# Reading a helical binder against a bacterial ArsR-type domain

## The surface under the binder

The target is an HTH arsR-type domain-containing protein from Bacteria, and the stretch shown may be one domain of it. Proteins of this family are typically DNA-binding transcriptional regulators.

Target sequence: MADRLSATFAALADPTRRAILARLTEGECSVTALAEPFAMSQPAVSKHLKVLERAGLVSRGREAQWRPCRLDAGPLKDATDWLEPYRQLWEARFDRLDAYLAELQAGAGPASKSKPKPRKPR

The binder is a small helical protein. Its starting sequence: SAVLDEVKRKAEATDDPEYKAALNRLIAFFEKLERENGGELSEEQDGMVAFMEWLMAAEFKRARRRQ

Computed backbone of the complex, before any changes:
Amino acid sequence: MADRLSATFAALADPTRRAILARLTEGECSVTALAEPFAMSQPAVSKHLKVLERAGLVSRGREAQWRPCRLDAGPLKDATDWLEPYRQLWEARFDRLDAYLAELQAGAGPASKSKPKPRKPR
Amino acid sequence: SAVLDEVKRKAEATDDPEYKAALNRLIAFFEKLERENGGELSEEQDGMVAFMEWLMAAEFKRARRRQ
């Protein structure tokens, strides 16, 4: 089964969902307001919002009439923390990339929970 | 993967050599995983690629603003 972190990453795979989240970093807004910039019907936006809500990335306000969509950054923080060991894979300033990858394999990152692969990123 | 193809296009488009190099290392890592998974990434792995690139873009954008 996918855990909450896996649900977060799956939700982020879609560029429309990432754009929705980016808009919500600027503040909450209604479904109607979200739909306009994307040239999408409200039902289409709502399908994306349901995926984001199930992942915990979006919540709806409890105001009676318009119930704004709000970003919940908690799962993004959790994803950032989980990815921190992998950040050095792409940072140009780390001369010890091979050693870092060896450490990740021994430390059992999510992709390498089993024993280290014999062909660590060569 | 469509997400990796998008990241590849960003790597080709950028004029920042450090950002380009970082994107290319990210691409190489996930291309290896793609090969190990029979030629595709899971939706979860696509999300990982996209999120890592999003964080990278934000980090490199902040660095440029300080100039």

The binder covers a largely greasy strip of the target. At one end, the target's S6, R17 and R18 offer polar and positively charged partners near F9 and A10. In the middle lie the target's L12, L76, A79 and L83. At the other end, its Y86, L89 and W90 form a broad hydrophobic edge. The binder meets this strip with helices 2 and 3, while helix 1 sits near R18.

Every structure and binding outcome here is a computed estimate, and only experiments could confirm it. Each candidate is compared with the incumbent, the best design so far.

## The greasy center and the S6 corner

Is it correct to say that the F51L/E18D candidate is predicted to outperform the starting design? In helix 3, the binder's F51 packs against the target's L12, L76, A79 and L83. The binder's E18, in helix 2, has no lasting contact. Correct: predicted binding improves, and this candidate becomes the incumbent. L51 keeps the target's L12, A79 and L83 but loses L76, while the binder's L55 now reaches the target's T80. A smaller, still greasy side chain probably suits this center, though E18D, which leaves D18 only brushing the target's R93, may contribute.

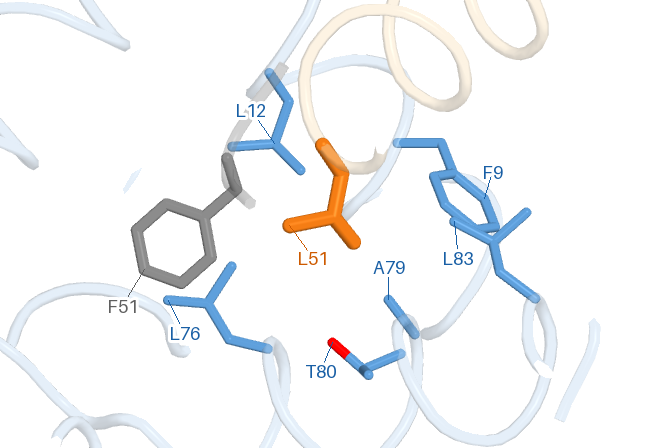
Close-up of F51L, with the old side chain gray, the new one orange, and the target's F9, L12, L76, A79, T80 and L83 blue. These views use one predicted model apiece and draw its polar contacts as dashes; some don't hold up in repeat predictions, and the text doesn't count them.

Suppose the incumbent acquires E44V/L33M: which way would predicted binding move? The binder's E44, in helix 3, hydrogen-bonds to the target's S6 and also touches F9. L33, in helix 2, touches nothing steadily. Probably nowhere; the prediction stays flat, and the incumbent remains. V44 gives up the hydrogen bond but still packs against the target's S6 and F9. Greasy contact with F9 may offset the lost polar one. M33 remains without a steady partner.

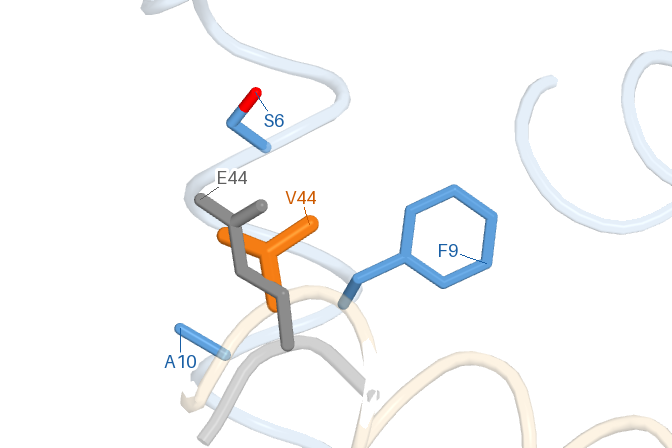
Close-up of E44V, showing the old side chain in gray, the new one in orange, and the target's S6, F9 and A10 in blue.

## From R18 to the W90 edge

Could F29I/E6S be a favorable change for predicted binding? The binder's F29, in helix 2, packs against the target's Y86 and W90. Its E6, in helix 1, forms a salt bridge with the target's R18. No, it is predicted to be unfavorable, and the incumbent stays. I29 keeps W90 but loses Y86, S6 of the binder has no steady partner, and the binder's R25 ends up near the like-charged R93 of the target. Losing the charge pair and an aromatic contact plausibly hurts, but the two mutations can't be separated.

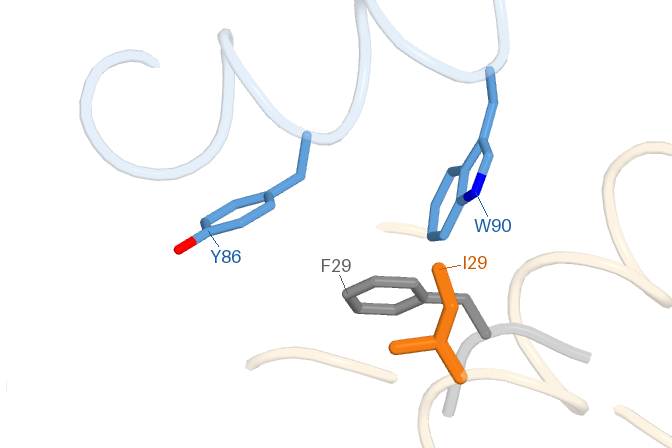
Close-up of F29I, with the old side chain gray, the new one orange, and the target's Y86 and W90 blue.

Does E6R/D46Y/M52D/L55F strengthen the predicted binding? The incumbent's E6 pairs with the target's R18, and D46 packs against A13. M52 lies against the target's L83, Y86 and W90, and L55 against T80. No, binding is predicted to be far weaker, so the incumbent stands. The model finds no reliable placement for this candidate, leaving no new contacts to interpret. Putting positive R6 near R18 and charged D52 near a greasy patch are both plausible liabilities, but their shares are unknown.

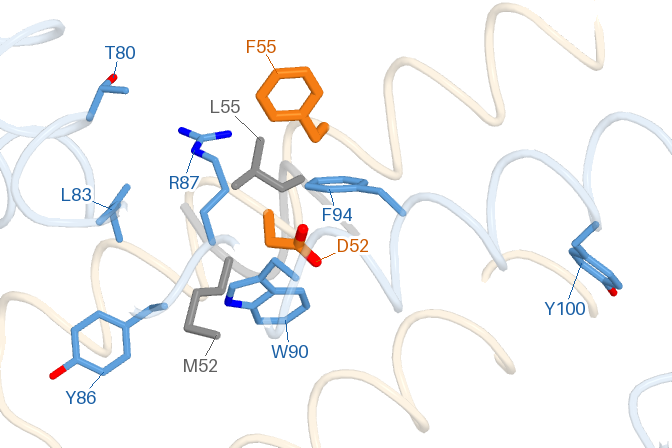
Close-up of M52D and L55F, with old side chains gray, new ones orange, and the target's T80, L83, Y86, R87, W90, F94 and Y100 blue.

Claim: the F29P/E44G/L51Y/R62Q candidate and the incumbent are predicted to bind about equally. True or false? In the incumbent, F29 packs against the target's Y86 and W90, E44 bonds to S6 and touches F9, and L51 fills the space by L12, A79 and L83. R62 only grazes A99 and E103. False: the candidate is predicted to bind worse and is set aside. Y51 gains contacts with the target's L76 and T80, including a hydrogen bond to T80. However, P29 and Q62 lack steady partners, G44 merely grazes F9 and A10, and L55 loses T80. Proline fits poorly inside a helix, which may outweigh what Y51 gains.

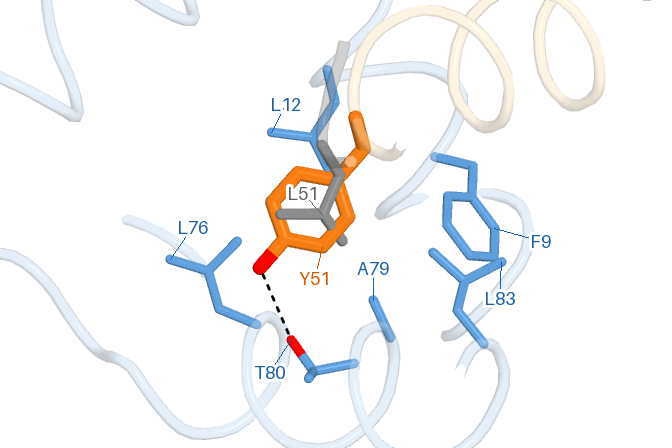
Close-up of L51Y, showing the old side chain in gray, the new one in orange, and the target's F9, L12, L76, A79, T80 and L83 in blue.

Is it correct to say that D46F/A50S/E59L/R62N is predicted to outperform the incumbent? All four positions are in helix 3. D46 packs against the target's A13, A50 against R18 and E59 against F94, while R62 has only slight contact with A99 and E103. Incorrect: it is predicted to fall far behind, and the incumbent is unchanged. The predicted complex is too uncertain to assign contacts. Trading acidic side chains for greasy ones at 46 and 59 may contribute, but no single mutation can be blamed.

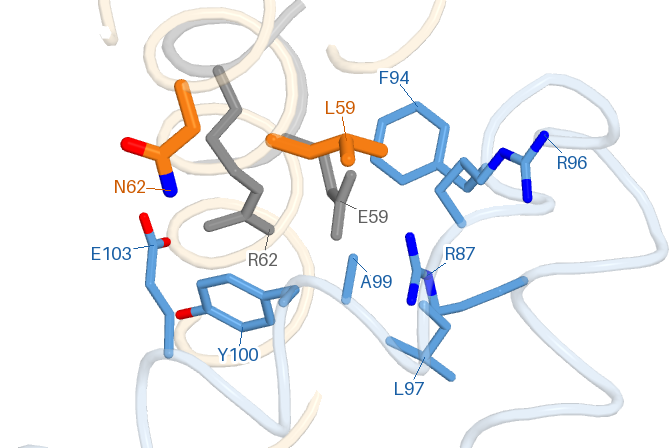
Close-up of E59L and R62N laid onto the earlier design's pose, with old side chains gray, new ones orange, and the target's R87, F94, R96, L97, A99, Y100 and E103 blue.

## Around T80 and F94

If the incumbent takes on L55F/R66Q, which direction would predicted binding move? The binder's L55 packs against the target's T80, while R66, near the end of helix 3, has no steady partner. Downward, most likely; the incumbent is kept. F55 still packs against T80, and Q66 remains free of the target. The contacts don't explain the loss, although the larger ring may fit less comfortably.

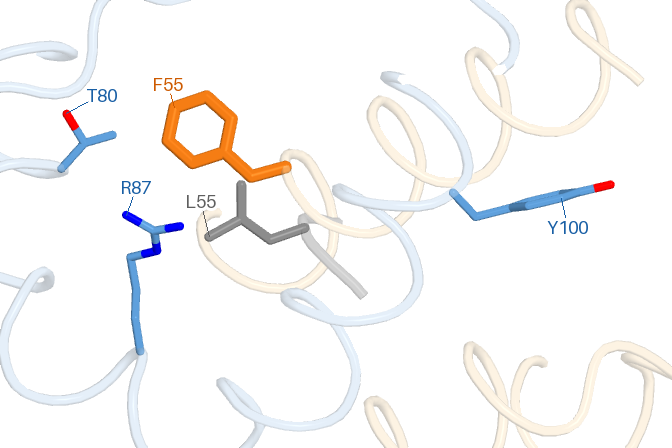
Close-up of L55F, with the old side chain gray, the new one orange, and the target's T80, R87 and Y100 blue.

Would R25F/E43V be a favorable change for predicted binding? The binder's R25, in helix 2, packs against the target's W90, and E43, in helix 3, lies against A10. No, the prediction is unfavorable, and the incumbent continues. F25 shifts its contact from W90 to the target's F94, while V43 stays against A10. Removing both charges may cost favorable polar interactions near the target, but the pair doesn't show which loss matters more.

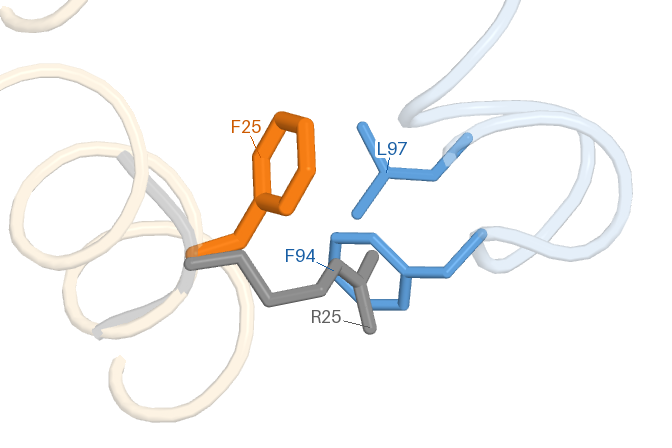
Close-up of R25F with the old binder laid onto the new pose, its side chain gray, the new one orange, and the target's F94 and L97 blue.

Does L55A/E59Q strengthen predicted binding? The incumbent's L55 packs against the target's T80, and E59 against F94. No, predicted binding gets weaker, and the incumbent remains. A55 touches the target's L97 instead, and Q59 has only a glancing contact with R96. The binder's L51 gains T80, but its F29 and M52 both lose Y86. The smaller A55 may fill this area less well, with E59Q as a possible contributor.

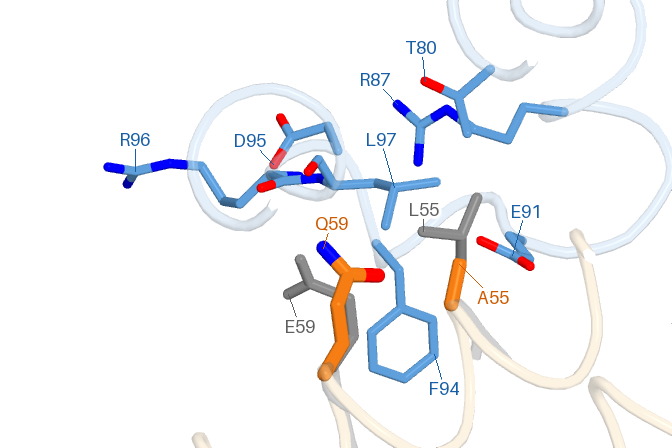
Close-up of L55A and E59Q, with old side chains gray, new ones orange, and the target's T80, R87, E91, F94, D95, R96 and L97 blue.

## The S6 and F9 end, and beyond the contacts

Claim: A2R/E44V/D46E/M56I and the incumbent are predicted to bind about equally. True or false? A2, in helix 1, has no steady partner. In helix 3, E44 bonds to the target's S6 and packs against F9, D46 meets A13, and M56 meets W90. False: the candidate is predicted to bind better and becomes the new incumbent. V44 keeps S6 and F9, and I56 keeps W90. E46 touches A13 only lightly, R2 finds no steady partner, and F29 loses Y86. The contacts don't single out a cause; E44V looked neutral beside L33M, so it can't simply take the credit here.

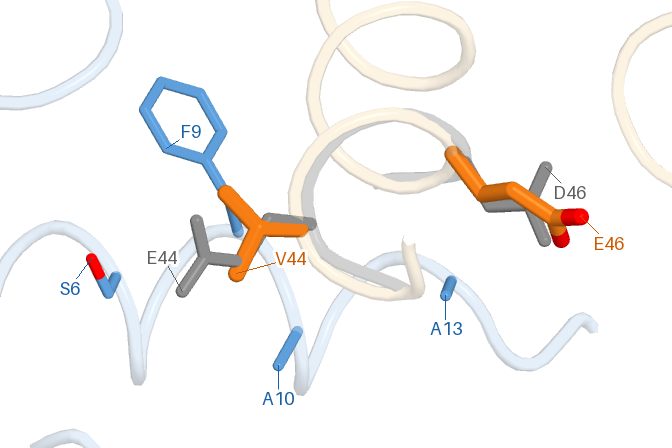
Close-up of E44V and D46E, showing old side chains in gray, new ones in orange, and the target's S6, F9, A10 and A13 in blue.

Is it correct to say that E6L/E43Q/V44A/F60H is predicted to outperform this incumbent? E6 forms its salt bridge with the target's R18, E43 packs against A10, and V44 covers S6 and F9. F60 has no steady partner. Incorrect: it is predicted to do far worse, and the incumbent holds. Without a trustworthy pose, the new contacts remain unknown. Losing negative charge near the target's R17 and R18 is a plausible part of the problem.

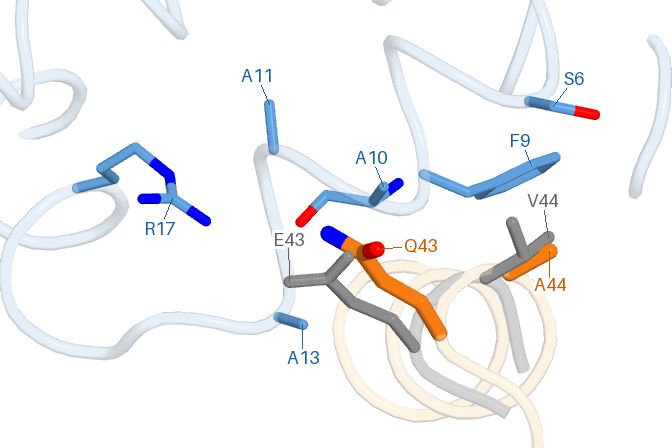
Close-up of E43Q and V44A laid onto the earlier design's pose, with old side chains gray, new ones orange, and the target's S6, F9, A10, A11, A13 and R17 blue.

Give the incumbent N37Q/R65A, and which way would predicted binding go? N37 is in helix 2 and R65 is late in helix 3; neither has a steady target contact. Upward, most likely, so this candidate becomes the incumbent. Q37 and A65 also stay clear of the target. The contacts offer no explanation, and the two effects can't be told apart.

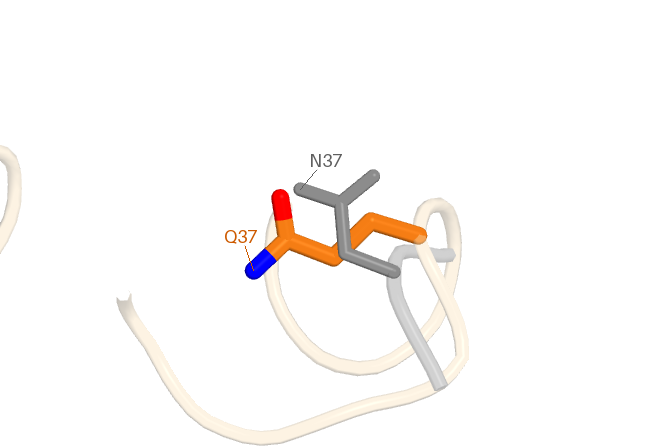
Close-up of N37Q, with the old side chain gray and the new one orange; no target residue is close enough to be drawn.

## R18, W90 and the center between them

Might R2I/R25V be a favorable change for predicted binding? The binder's R2 brushes the target's P15. Its R25 packs against W90, and its side chain hydrogen-bonds to the backbone there. No, it is predicted to be strongly unfavorable, and the incumbent stays. V25 barely reaches W90, I2 has no steady partner, and the binder's A22 loses W90 too, although W54 gains the target's L21. Valine can't replace arginine's side-chain hydrogen bond, a likely part of the loss.

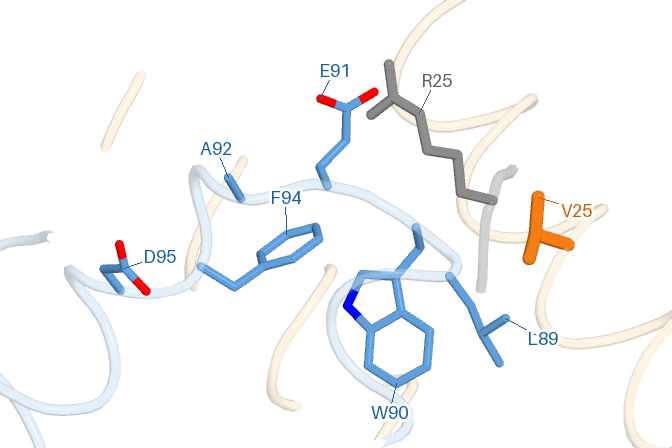
Close-up of R25V, with the old side chain gray, the new one orange, and the target's L89, W90, E91, A92, F94 and D95 blue.

Does E6F/L51G strengthen predicted binding? E6 pairs with the target's R18, while L51 packs against L12, A79 and L83. No, binding is predicted to become far weaker, and the incumbent is retained. The model can't place this candidate dependably. Glycine has no side chain to fill the greasy center, and phenylalanine can't form the salt bridge; either loss could matter.

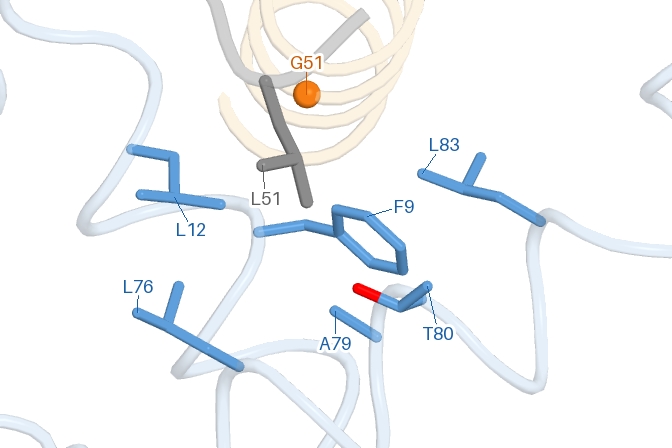
Close-up of L51G, showing the old side chain in gray, the new residue in orange, and the target's F9, L12, L76, A79, T80 and L83 in blue.

Claim: R25Q/E43A/L51A/E59Q and the incumbent are predicted to bind about equally. True or false? R25 bonds to the backbone of the target's W90 and packs against that residue. E43 forms a salt bridge with R17 and touches A10, L51 fills the center by L12, A79 and L83, and E59 pairs with R87 despite nearby E91. False: the candidate is predicted to bind far worse, leaving the incumbent in place. Its pose is too unsure to read contacts from. Together the mutations remove charge and greasy bulk, a plausible but unresolved combination of losses.

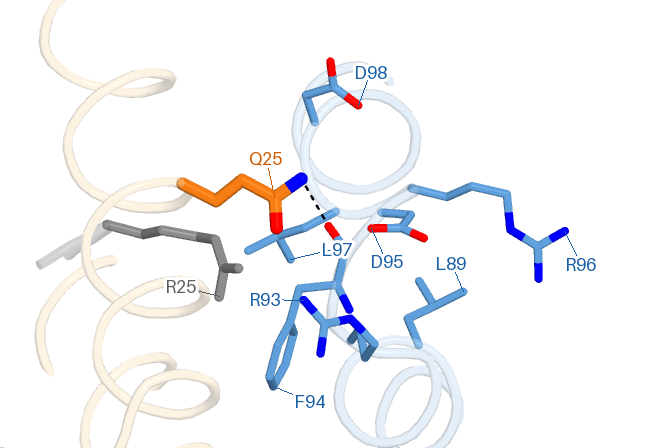
Close-up of R25Q, with the old side chain gray, the new one orange, and the target's L89, R93, F94, D95, R96, L97 and D98 blue.

Is it correct to say that V3P/E6Q is predicted to outperform the incumbent? Both positions are in helix 1: V3 packs against the target's A13, and E6 forms a salt bridge with R18. Incorrect: it is predicted to underperform by a wide margin, and the incumbent stays. P3 still packs against A13, and Q6 hydrogen-bonds to R18. Neutral glutamine loses the charge pairing, but the contacts don't account for so large a drop.

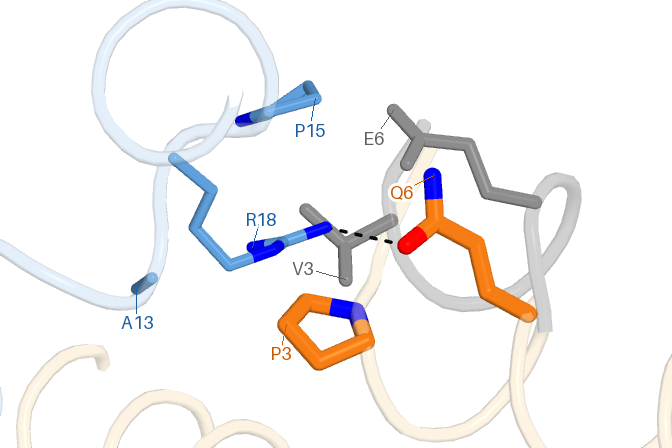
Close-up of V3P and E6Q, with old side chains gray, new ones orange, and the target's A13, P15 and R18 blue.

Should the incumbent gain R25L/E36F/G47I/W54Y, where would predicted binding move? R25 bonds to the backbone of the target's W90 and packs against that residue; E36 has no steady partner. G47 lightly touches F9, L12 and A13, and W54 lightly touches L12, L21 and L76. Sharply downward, most likely, so the incumbent remains. No dependable pose emerges. Leucine lacks arginine's charge and hydrogen-bonding ability, but the other mutations may also contribute.

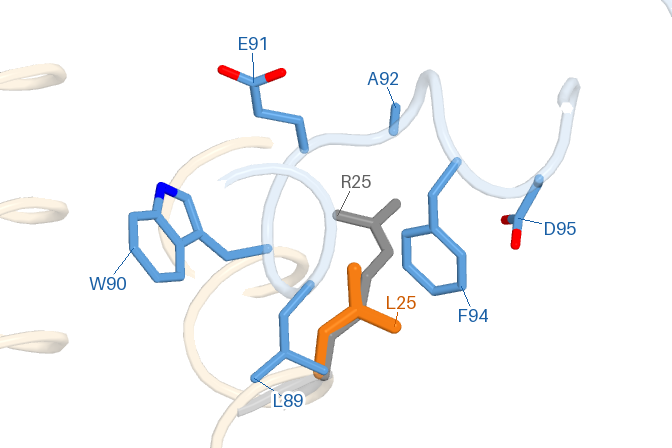
Close-up of R25L laid onto the earlier design's pose, with the old side chain gray, the new one orange, and the target's L89, W90, E91, A92, F94 and D95 blue.

The overall best is therefore the candidate that added N37Q/R65A, predicted to bind far better than the starting design.

Final binder sequence: SRVLDEVKRKAEATDDPDYKAALNRLIAFFEKLEREQGGELSEVQEGMVALMEWLIAAEFKRARARQ

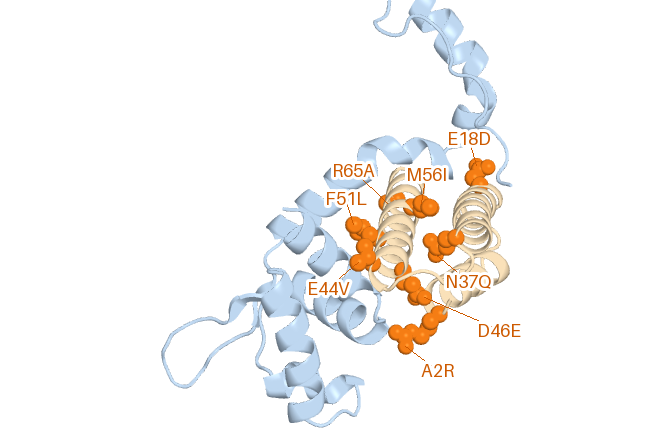
The whole final complex, with the target pale blue, the binder pale orange, and side chains that differ from the start shown as orange spheres.

## What this target wants from a binder

The predictions favor a greasy core in binder helix 3. L51 serves the target's L12, A79 and L83, M48 meets F9 and W82, and M52 bridges L83 and W90. At 51, leucine appears in a better candidate than the original phenylalanine, while those with tyrosine, glycine or alanine fare worse. L55 suits the area near T80; both phenylalanine and alanine there accompany weaker predictions. Nearby, I56 covers W90.

Around that core, charge should match the target. E6 faces R18, E43 faces R17, and E59 faces R87. Every replacement tried at these positions appears in a worse candidate, though always alongside other mutations. R25 is best kept for its bond to the backbone of W90: phenylalanine, valine, glutamine and leucine all accompany losses. At F29, isoleucine and proline do too, so an aromatic side chain seems the safer choice.

Position 44 is more forgiving: valine is predicted to be neutral in one pairing and sits in a better candidate in another. Glycine and alanine there appear only in poorer ones. The predictions thus advise against stripping bulk from the center, dropping acids that face arginines, or placing proline within a contacting helix. They also leave room for surprises, since N37Q/R65A helps without touching the target.